# Nanobody substitutions against a Peptoniphilus merR-type protein

The target, an HTH merR-type domain-containing protein from Peptoniphilus: MKTLFTREELAARWGYNKSSIQRLEEEGVIHRVKGLVGCKYSLREIEEIENLGRSDFEEVNFIKYQKLENEKDYWKNEYLKLRNAISQSANDLVKVLAEGGLVNEN

The starting nanobody, numbered sequentially: QVQLAESGGGLVQPGGSLRLSCSASGGGDIFLRMGWYRQAPGKQRELVASIRMLGEPYTNYADSVKGRFTISRDNVEKRVYLEMNNLKPEDTAVYYCNAFSPRRDYWGQGTQVTVSS

A model of the two together, with the target as the first chain:
């Protein structure tokens, strides 16, 4: 059973040219298998992409997309929390220095 | 830029047949699924039929058209066809070609199908 495809073989399987496959890889739609010589793609990932074309699989993709958006929003919010905490700490330090009148403390 | 062009609509008597065709041009994307939706005046756009474009063909039909309509594809030319048989007045609508890619949906401009005596 063939489990790895070259870019040329995948292009032939799908009826597109190699540049179309390269564009999909550049956009992160499909990924080459790491640690192999040349541009090889796994049958598992190829079949996953093909199955996105079924209408019932469209609902699964929407669920996956929504989960990724939620994770993105979570990490964005965690970043904002950290940035605000750093900003508040810097502001507090400025207040301490201003209130202390720049007195040296040995 | 991807463009979808529909053809084959028109006026037909009840019980008649039509064959819709849709072709994709412009390049720059791949299609995972293509199909047909329709919208009658005052109603929501609804799926009529769809077919998987990559891998073995997998088709889906609205219940109202099963046994009367047949979707098929030409994967080399990136075309899809809808054979509509035993047409009824309730099939009257604008029929839209749709192509689904990993990035977004594409829609044609629509072709009118009218079933009337």
């Amino acid at each position: 059973m063939k489990t790895l495809f070259t870019r040329e073989e995948l292009a032939a399987r799908w009826g597109y040219n190699k540049s179309s496959i390269q564009r999909l890889e550049e956009e992160g739609v499909i990924h080459r298998v790491k640690g192999l010589v040349g541009c090889k793609y796994s049958l598992r990932e190829i079949e996953e992409i093909e199955n996105l074309g079924r209408s019932d699989f469209e609902e699964v993709n929407f669920i996956k997309y929504q989960k990724l958006e939620n994770e993105k929003d979570y990490w964005k919010n965690e970043y904002l929390k950290l940035r605000n905490a750093i900003s508040q700490s810097a502001n507090d330090l400025v207040k301490v220095l201003a209130e202390g009148g720049l007195v040296n403390e040995n | 830029q991807v463009q979808l062009a529909e053809s084959g609509g028109g006026l037909v008597q009840p019980g008649g047949s039509l064959r819709l065709s849709c072709s994709a041009s412009g390049g720059g994307d791949i299609f995972l699924r293509m199909g047909w939706y329709r919208q009658a005046p005052g109603k929501q756009r609804e799926l009529v039929a769809s077919i998987r474009m990559l891998g073995e063909p997998y088709t889906n039909y609205a219940d109202s058209v099963k046994g009367r309509f047949t979707i098929s594809r030409d994967n080399v030319e990136k075309r899809v066809y809808l054979e509509m048989n035993n047409l009824k007045p309730e099939d009257t609508a604008v029929y839209y070609c749709n192509a689904f890619s990993p990035r977004r949906d594409y829609w044609g401009q629509g072709t009118q199908v009218t079933v009337s005596s």

Every structure and binding outcome here is computed, and none is measured.

## Around target Trp14, Tyr16 and Val29

Binder Ile30 (CDR1) rests against target Trp14, Tyr16 and Leu24, and binder Leu54 (CDR2) against target Trp14 and Glu50. Is Ile30Met + Leu54Tyr expected to enhance or reduce affinity?

Prediction: Reduce it greatly. No reliable complex emerges. Longer or bulkier side chains may crowd Trp14.

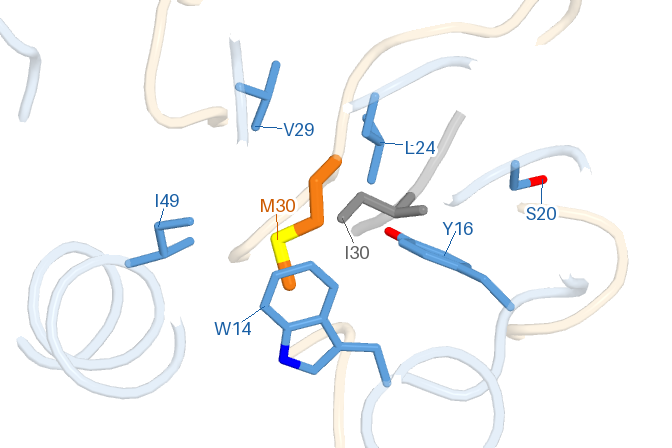
Ile30Met near target Trp14, Tyr16 and Leu24, with the old side chain gray, the new orange and target residues blue. Throughout, dashed lines are the polar contacts of just the one model drawn; the text goes by what most predictions agree on, which may be fewer bonds.

Binder Phe31 (CDR1) hydrogen-bonds through its backbone to target Tyr16, and binder Pro102 (CDR3) contacts target Val29. Claim: Phe31Lys + Pro102Leu models as a better binder than the starting design. Agree or disagree?

Prediction: Agree, and it becomes the best design so far. The binder shifts but keeps both contacts. Leucine may cover hydrophobic Val29 better, although neither substitution is tested alone.

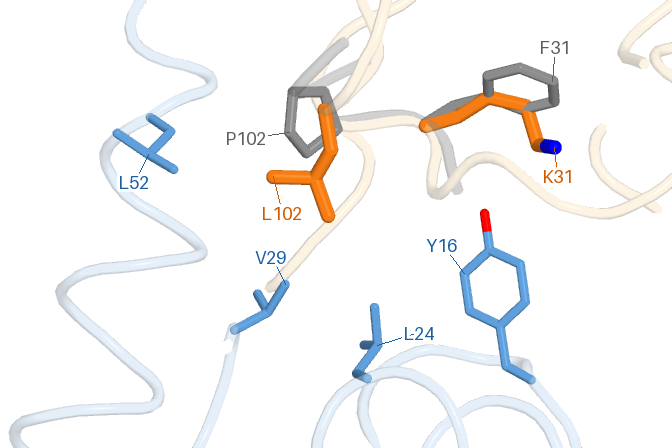
Pro102Leu + Phe31Lys near target Val29 and Tyr16, with the old binder overlaid on the new pose.

Binder Arg33 (CDR1) hydrogen-bonds to the target's Gly53 backbone and contacts Ser55. Binder Phe100 (CDR3) grazes target Leu52, and binder Leu102 meets target Val29. Does Arg33Glu + Phe100Gly + Leu102Pro reduce modelled binding?

Prediction: Yes, sharply. The binder's placement becomes uncertain. Glutamate cannot donate arginine's hydrogen bond, and glycine may loosen CDR3.

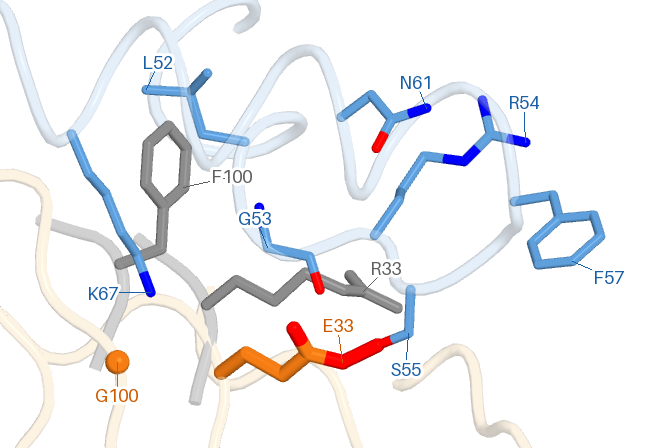
Arg33Glu + Phe100Gly near target Leu52, Gly53 and Ser55.

Binder Ile30 now touches target Tyr16 and Leu24, while binder Leu54 and Leu102 keep their partners. Would Ile30Val + Leu54Ile + Leu102Lys be a step backward?

Prediction: Yes, binding worsens greatly. No dependable pose forms. Even conservative changes of shape may spoil packing, and lysine puts a charge near target Val29.

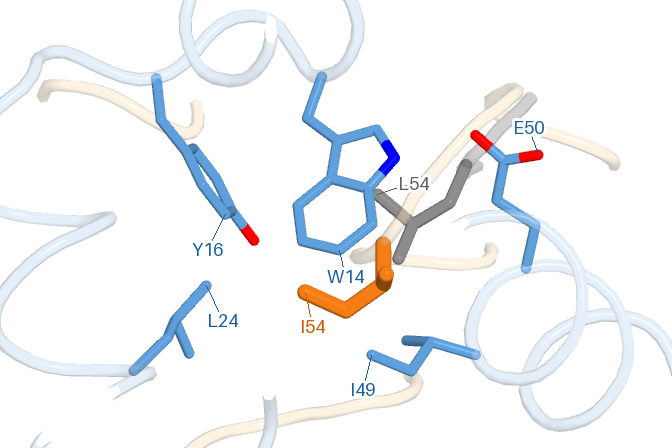
Leu54Ile near target Trp14 and Glu50.

Binder Lys31 holds the backbone bond to target Tyr16, binder Leu54 meets target Trp14 and Glu50, and binder Phe100 skims target Leu52. Is Lys31Phe + Leu54Phe + Phe100Gly an improvement or a regression?

Prediction: A large regression. The complex cannot be placed reliably. Both mutants with a ring at binder position 54 fare badly, suggesting limited room, though each has other substitutions.

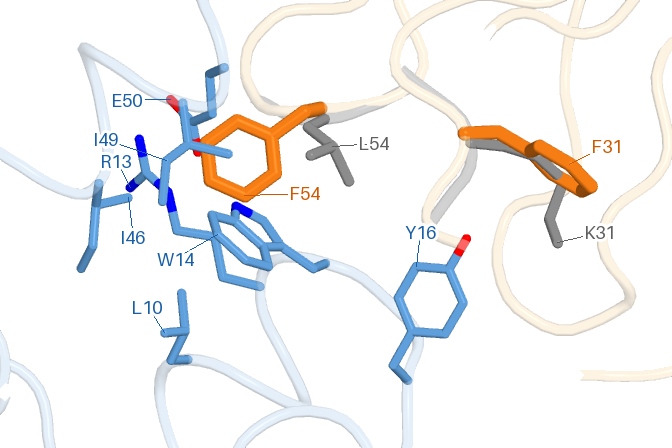
Leu54Phe + Lys31Phe near target Trp14, Tyr16 and Glu50, overlaid on the earlier design's pose.

Binder Asp29 (CDR1) only brushes target Tyr16. Would Asp29Ala be expected to bind less well than the best design so far?

Prediction: No, about as well, and it is not kept. Alanine also brushes Tyr16, and a shifted pose trades a few contacts elsewhere. The carboxylate seems dispensable.

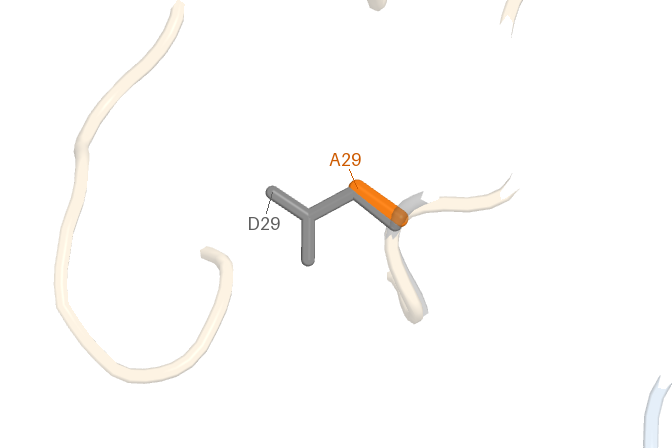
Asp29Ala, with the old binder overlaid on the new pose and no target residue close enough to draw.

## CDR3 and the surface around target Gly53

Binder Phe100 makes only glancing contact with target Leu52. Is Phe100Tyr expected to enhance or reduce affinity?

Prediction: Enhance it, and the mutant is carried forward. Tyrosine lies against target Lys67. Its hydroxyl probably suits this polar neighborhood better than a bare ring does.

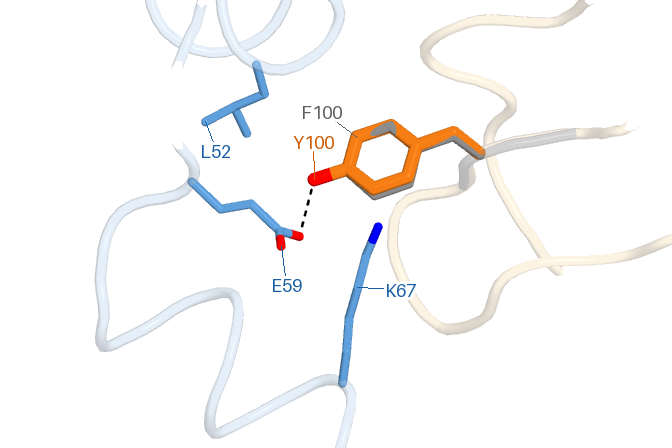
Phe100Tyr near target Leu52 and Lys67, with the old binder overlaid on the new pose.

Binder Arg33 bonds to the target's Gly53 backbone and lies along Arg54 and Ser55, while binder Tyr100 meets target Lys67. Claim: Arg33Glu + Tyr100Lys models as a better binder than the best design so far. Agree or disagree?

Prediction: Disagree; it binds worse. Neither new residue keeps a stable contact, and binder Arg52 changes partners. Like charges may repel, with glutamate near target Glu58 and lysine near target Lys67.

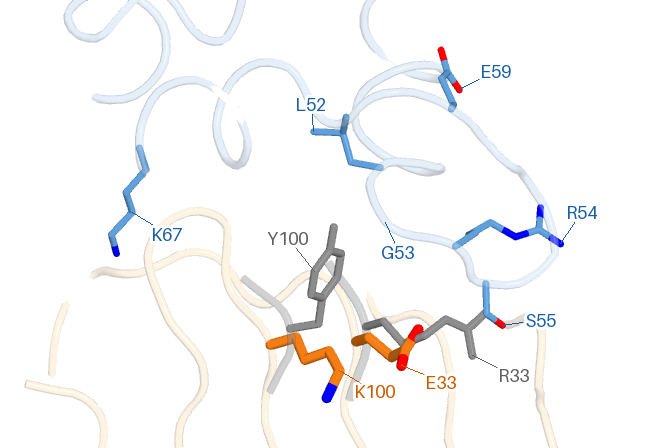
Arg33Glu + Tyr100Lys near target Gly53, Arg54 and Lys67.

Binder Lys31 bonds through its backbone to target Tyr16, and binder Leu32 (CDR1) sits against target Leu52. Does Lys31Phe + Leu32Ile reduce modelled binding?

Prediction: Yes, severely. Both contacts survive, so they do not explain the drop. The binder shifts and CDR3 loses its hold on target Lys67, which may be the cost.

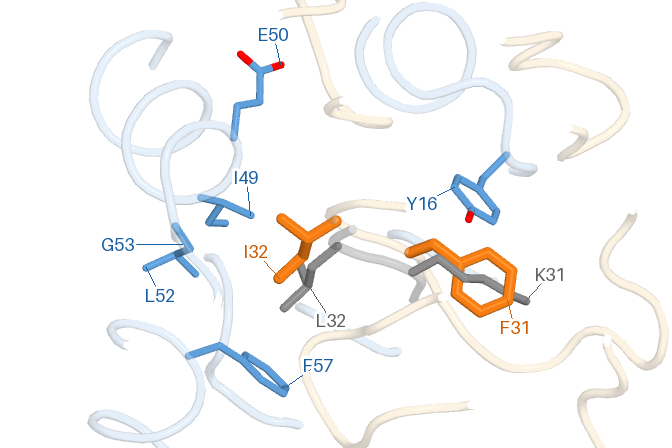
Leu32Ile + Lys31Phe near target Leu52 and Tyr16.

Binder Asp29 grazes target Tyr16, binder Tyr100 meets target Lys67, and binder Arg103 (CDR3) forms a salt bridge with target Glu27. Would Asp29Ser + Tyr100Glu + Arg103Trp be a step backward?

Prediction: Yes, a long one. No trustworthy pose remains. Tryptophan cannot replace the salt bridge, and glutamate may be repelled by nearby target Asp56 and Glu59.

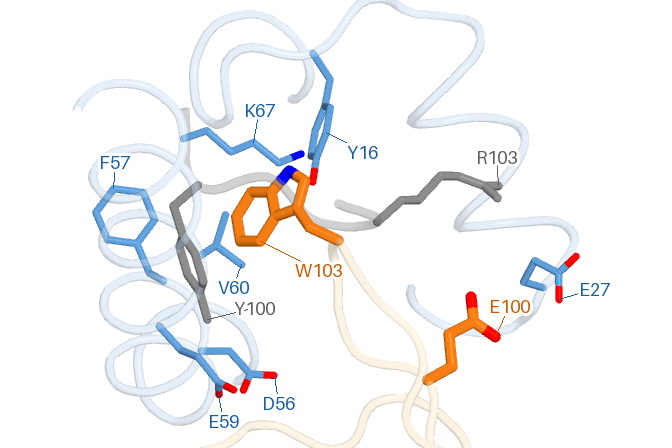
Arg103Trp + Tyr100Glu near target Glu27, Glu59 and Lys67.

In CDR2, binder Arg52 hydrogen-bonds to target Asn51 and the Glu50 backbone and touches Gly53, while binder Gly55 skims target Trp14 and Glu50. Binder Tyr100 meets target Lys67. Is Arg52Lys + Gly55Thr + Tyr100Met an improvement or a regression?

Prediction: A large regression. In a shifted pose, threonine reaches target Glu50, but methionine leaves Lys67. Lysine loses the hydrogen bonds and sits near target Arg54, probably adding repulsion.

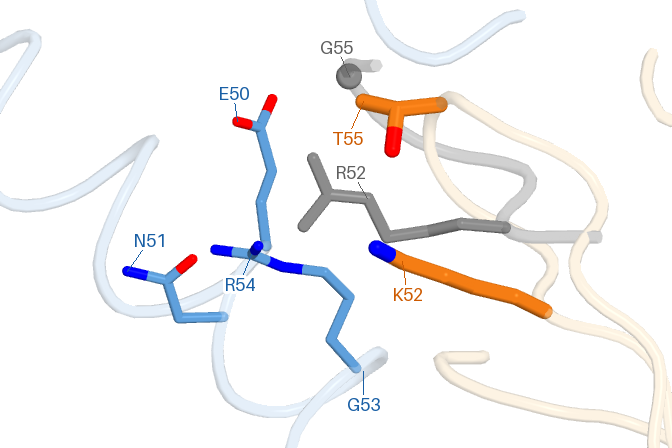
Arg52Lys + Gly55Thr near target Glu50, Asn51 and Arg54.

## CDR1, CDR2 and the target helices

Binder Gly28 (CDR1) grazes target Arg23, binder Ile30 contacts target Tyr16 and Leu24, and binder Arg52 bonds to target Glu50 and Asn51. Would Gly28Phe + Ile30Leu + Arg52Leu be expected to bind less well than the best design so far?

Prediction: No, better, and all three substitutions are kept. Phenylalanine spreads across target Tyr16, Ser20, Arg23 and Leu24. Binder Leu30 adds target Trp14, and binder Leu52 lies against target Gly53 and Arg54. The extra buried surface plausibly outweighs the lost hydrogen bonds.

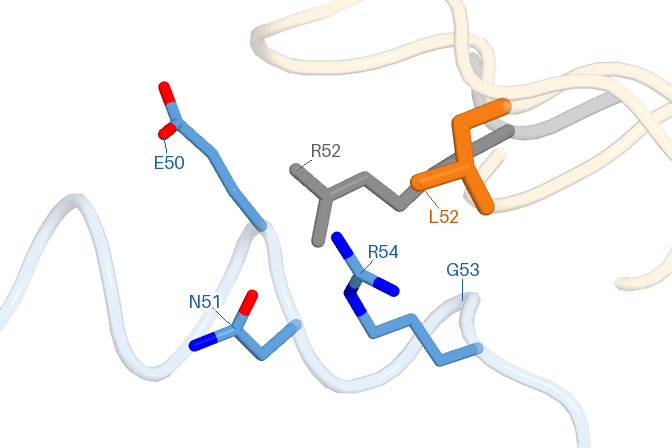
Arg52Leu near target Glu50, Asn51, Gly53 and Arg54.

Binder Arg33 now forms a salt bridge with target Glu58, as binder Arg103 does with target Glu27. Binder Gly55 brushes target Glu50. Is Arg33Ser + Gly55Leu + Arg103Ser expected to enhance or reduce affinity?

Prediction: Reduce it greatly. No reliable complex forms, plausibly because serine can make neither salt bridge.

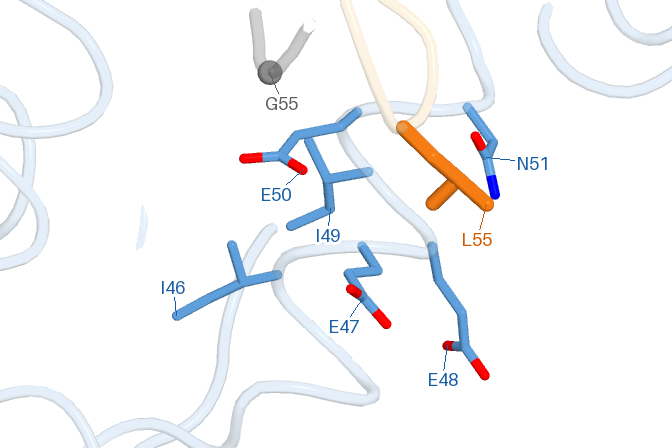
Gly55Leu near target Glu47 and Glu50, overlaid on the earlier design's pose.

Binder Lys31 bonds to target Tyr16, binder Arg33 to target Gly53 and Glu58, and binder Leu52 touches target Gly53 and Arg54. Claim: Lys31Asp + Arg33Pro + Leu52Trp models as a better binder than the best design so far. Agree or disagree?

Prediction: Disagree; it binds far worse. Its position on the target is uncertain. Proline removes the salt bridge and may distort the backbone, while tryptophan may be too bulky.

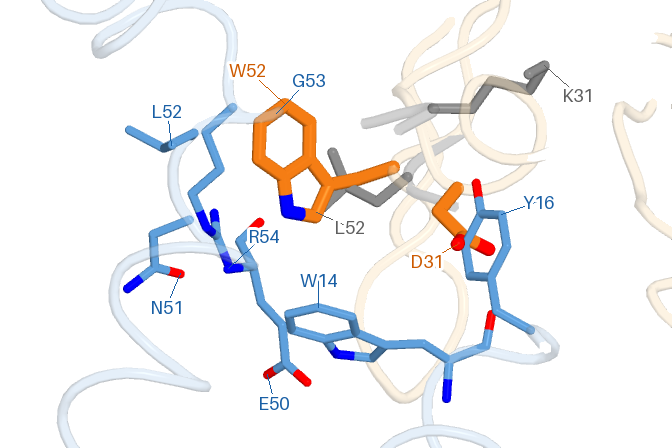
Leu52Trp + Lys31Asp near target Tyr16, Gly53 and Arg54, overlaid on the earlier design's pose.

Binder Leu54 contacts target Trp14 and Glu50, binder Gly55 skims Glu50, and binder Tyr100 now rests on target Glu58. Does Leu54Lys + Gly55Leu + Tyr100Phe reduce modelled binding?

Prediction: Yes, heavily. No dependable pose appears. The mutant gives up tyrosine's earlier gain, and lysine probably packs poorly against Trp14.

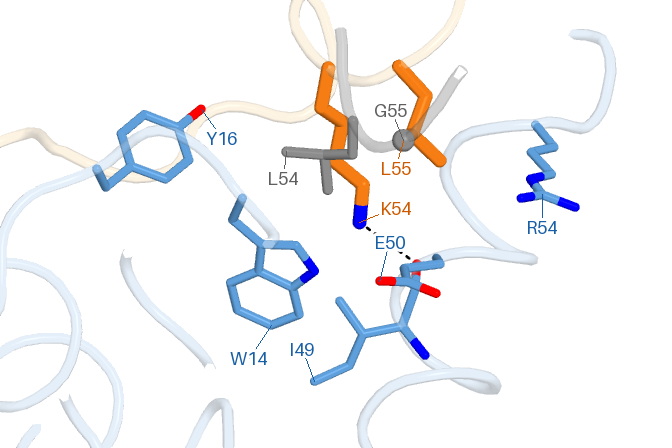
Leu54Lys + Gly55Leu near target Trp14 and Glu50.

Binder Phe28 covers target Tyr16, Ser20, Arg23 and Leu24, while binder Gly55 brushes target Glu50. Would Phe28Leu + Gly55His be a step backward?

Prediction: Yes, binding worsens greatly. The pose shifts, and histidine gains a hydrogen bond to target Arg13, but leucine only grazes Arg23 and Leu24. Losing the broad ring may be responsible, as may losing glycine's flexibility.

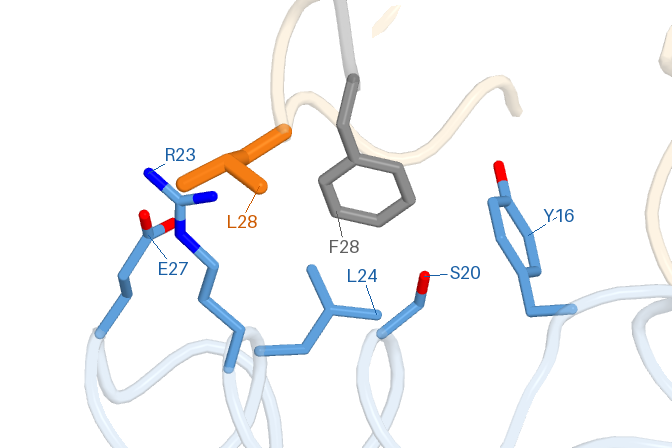
Phe28Leu near target Tyr16, Ser20, Arg23 and Leu24.

## What this target wants

The best design overall carries Gly28Phe + Ile30Leu + Phe31Lys + Arg52Leu + Phe100Tyr + Pro102Leu. It is predicted to bind far better than the starting nanobody, with moderate confidence in the modelled interface.

Its sequence: QVQLAESGGGLVQPGGSLRLSCSASGGFDLKLRMGWYRQAPGKQRELVASILMLGEPYTNYADSVKGRFTISRDNVEKRVYLEMNNLKPEDTAVYYCNAYSLRRDYWGQGTQVTVSS

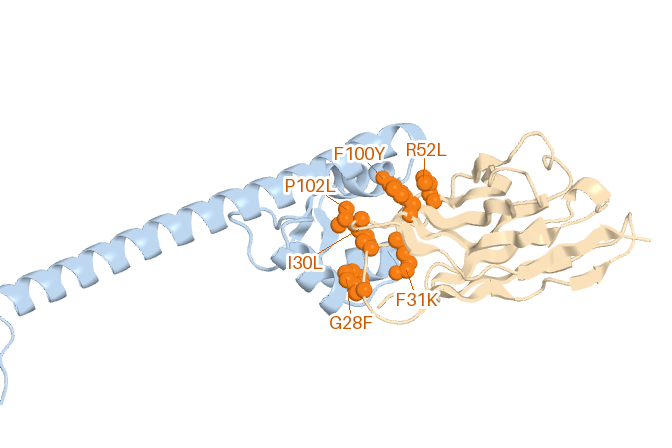
The whole final complex, with the target pale blue, the binder pale orange and changed side chains as orange spheres.

The predictions favor hydrophobic cover of target Trp14, Tyr16 and Leu24, supplied by an aromatic ring at binder position 28 and leucines at 30 and 54. Binder leucines at 32, 52 and 102 meet target Leu52, Gly53 and Val29, respectively. Around them, the models favor binder arginines at 33 and 103 facing target Glu58 and Glu27, lysine at 31 with its backbone bond to target Tyr16, and tyrosine at 100, the only gain traced to a single substitution.

They disfavor removing those arginines, putting a charge at binder position 100, or replacing binder Leu54 or Gly55. These warnings come from combined substitutions, so the cost of each alone is uncertain.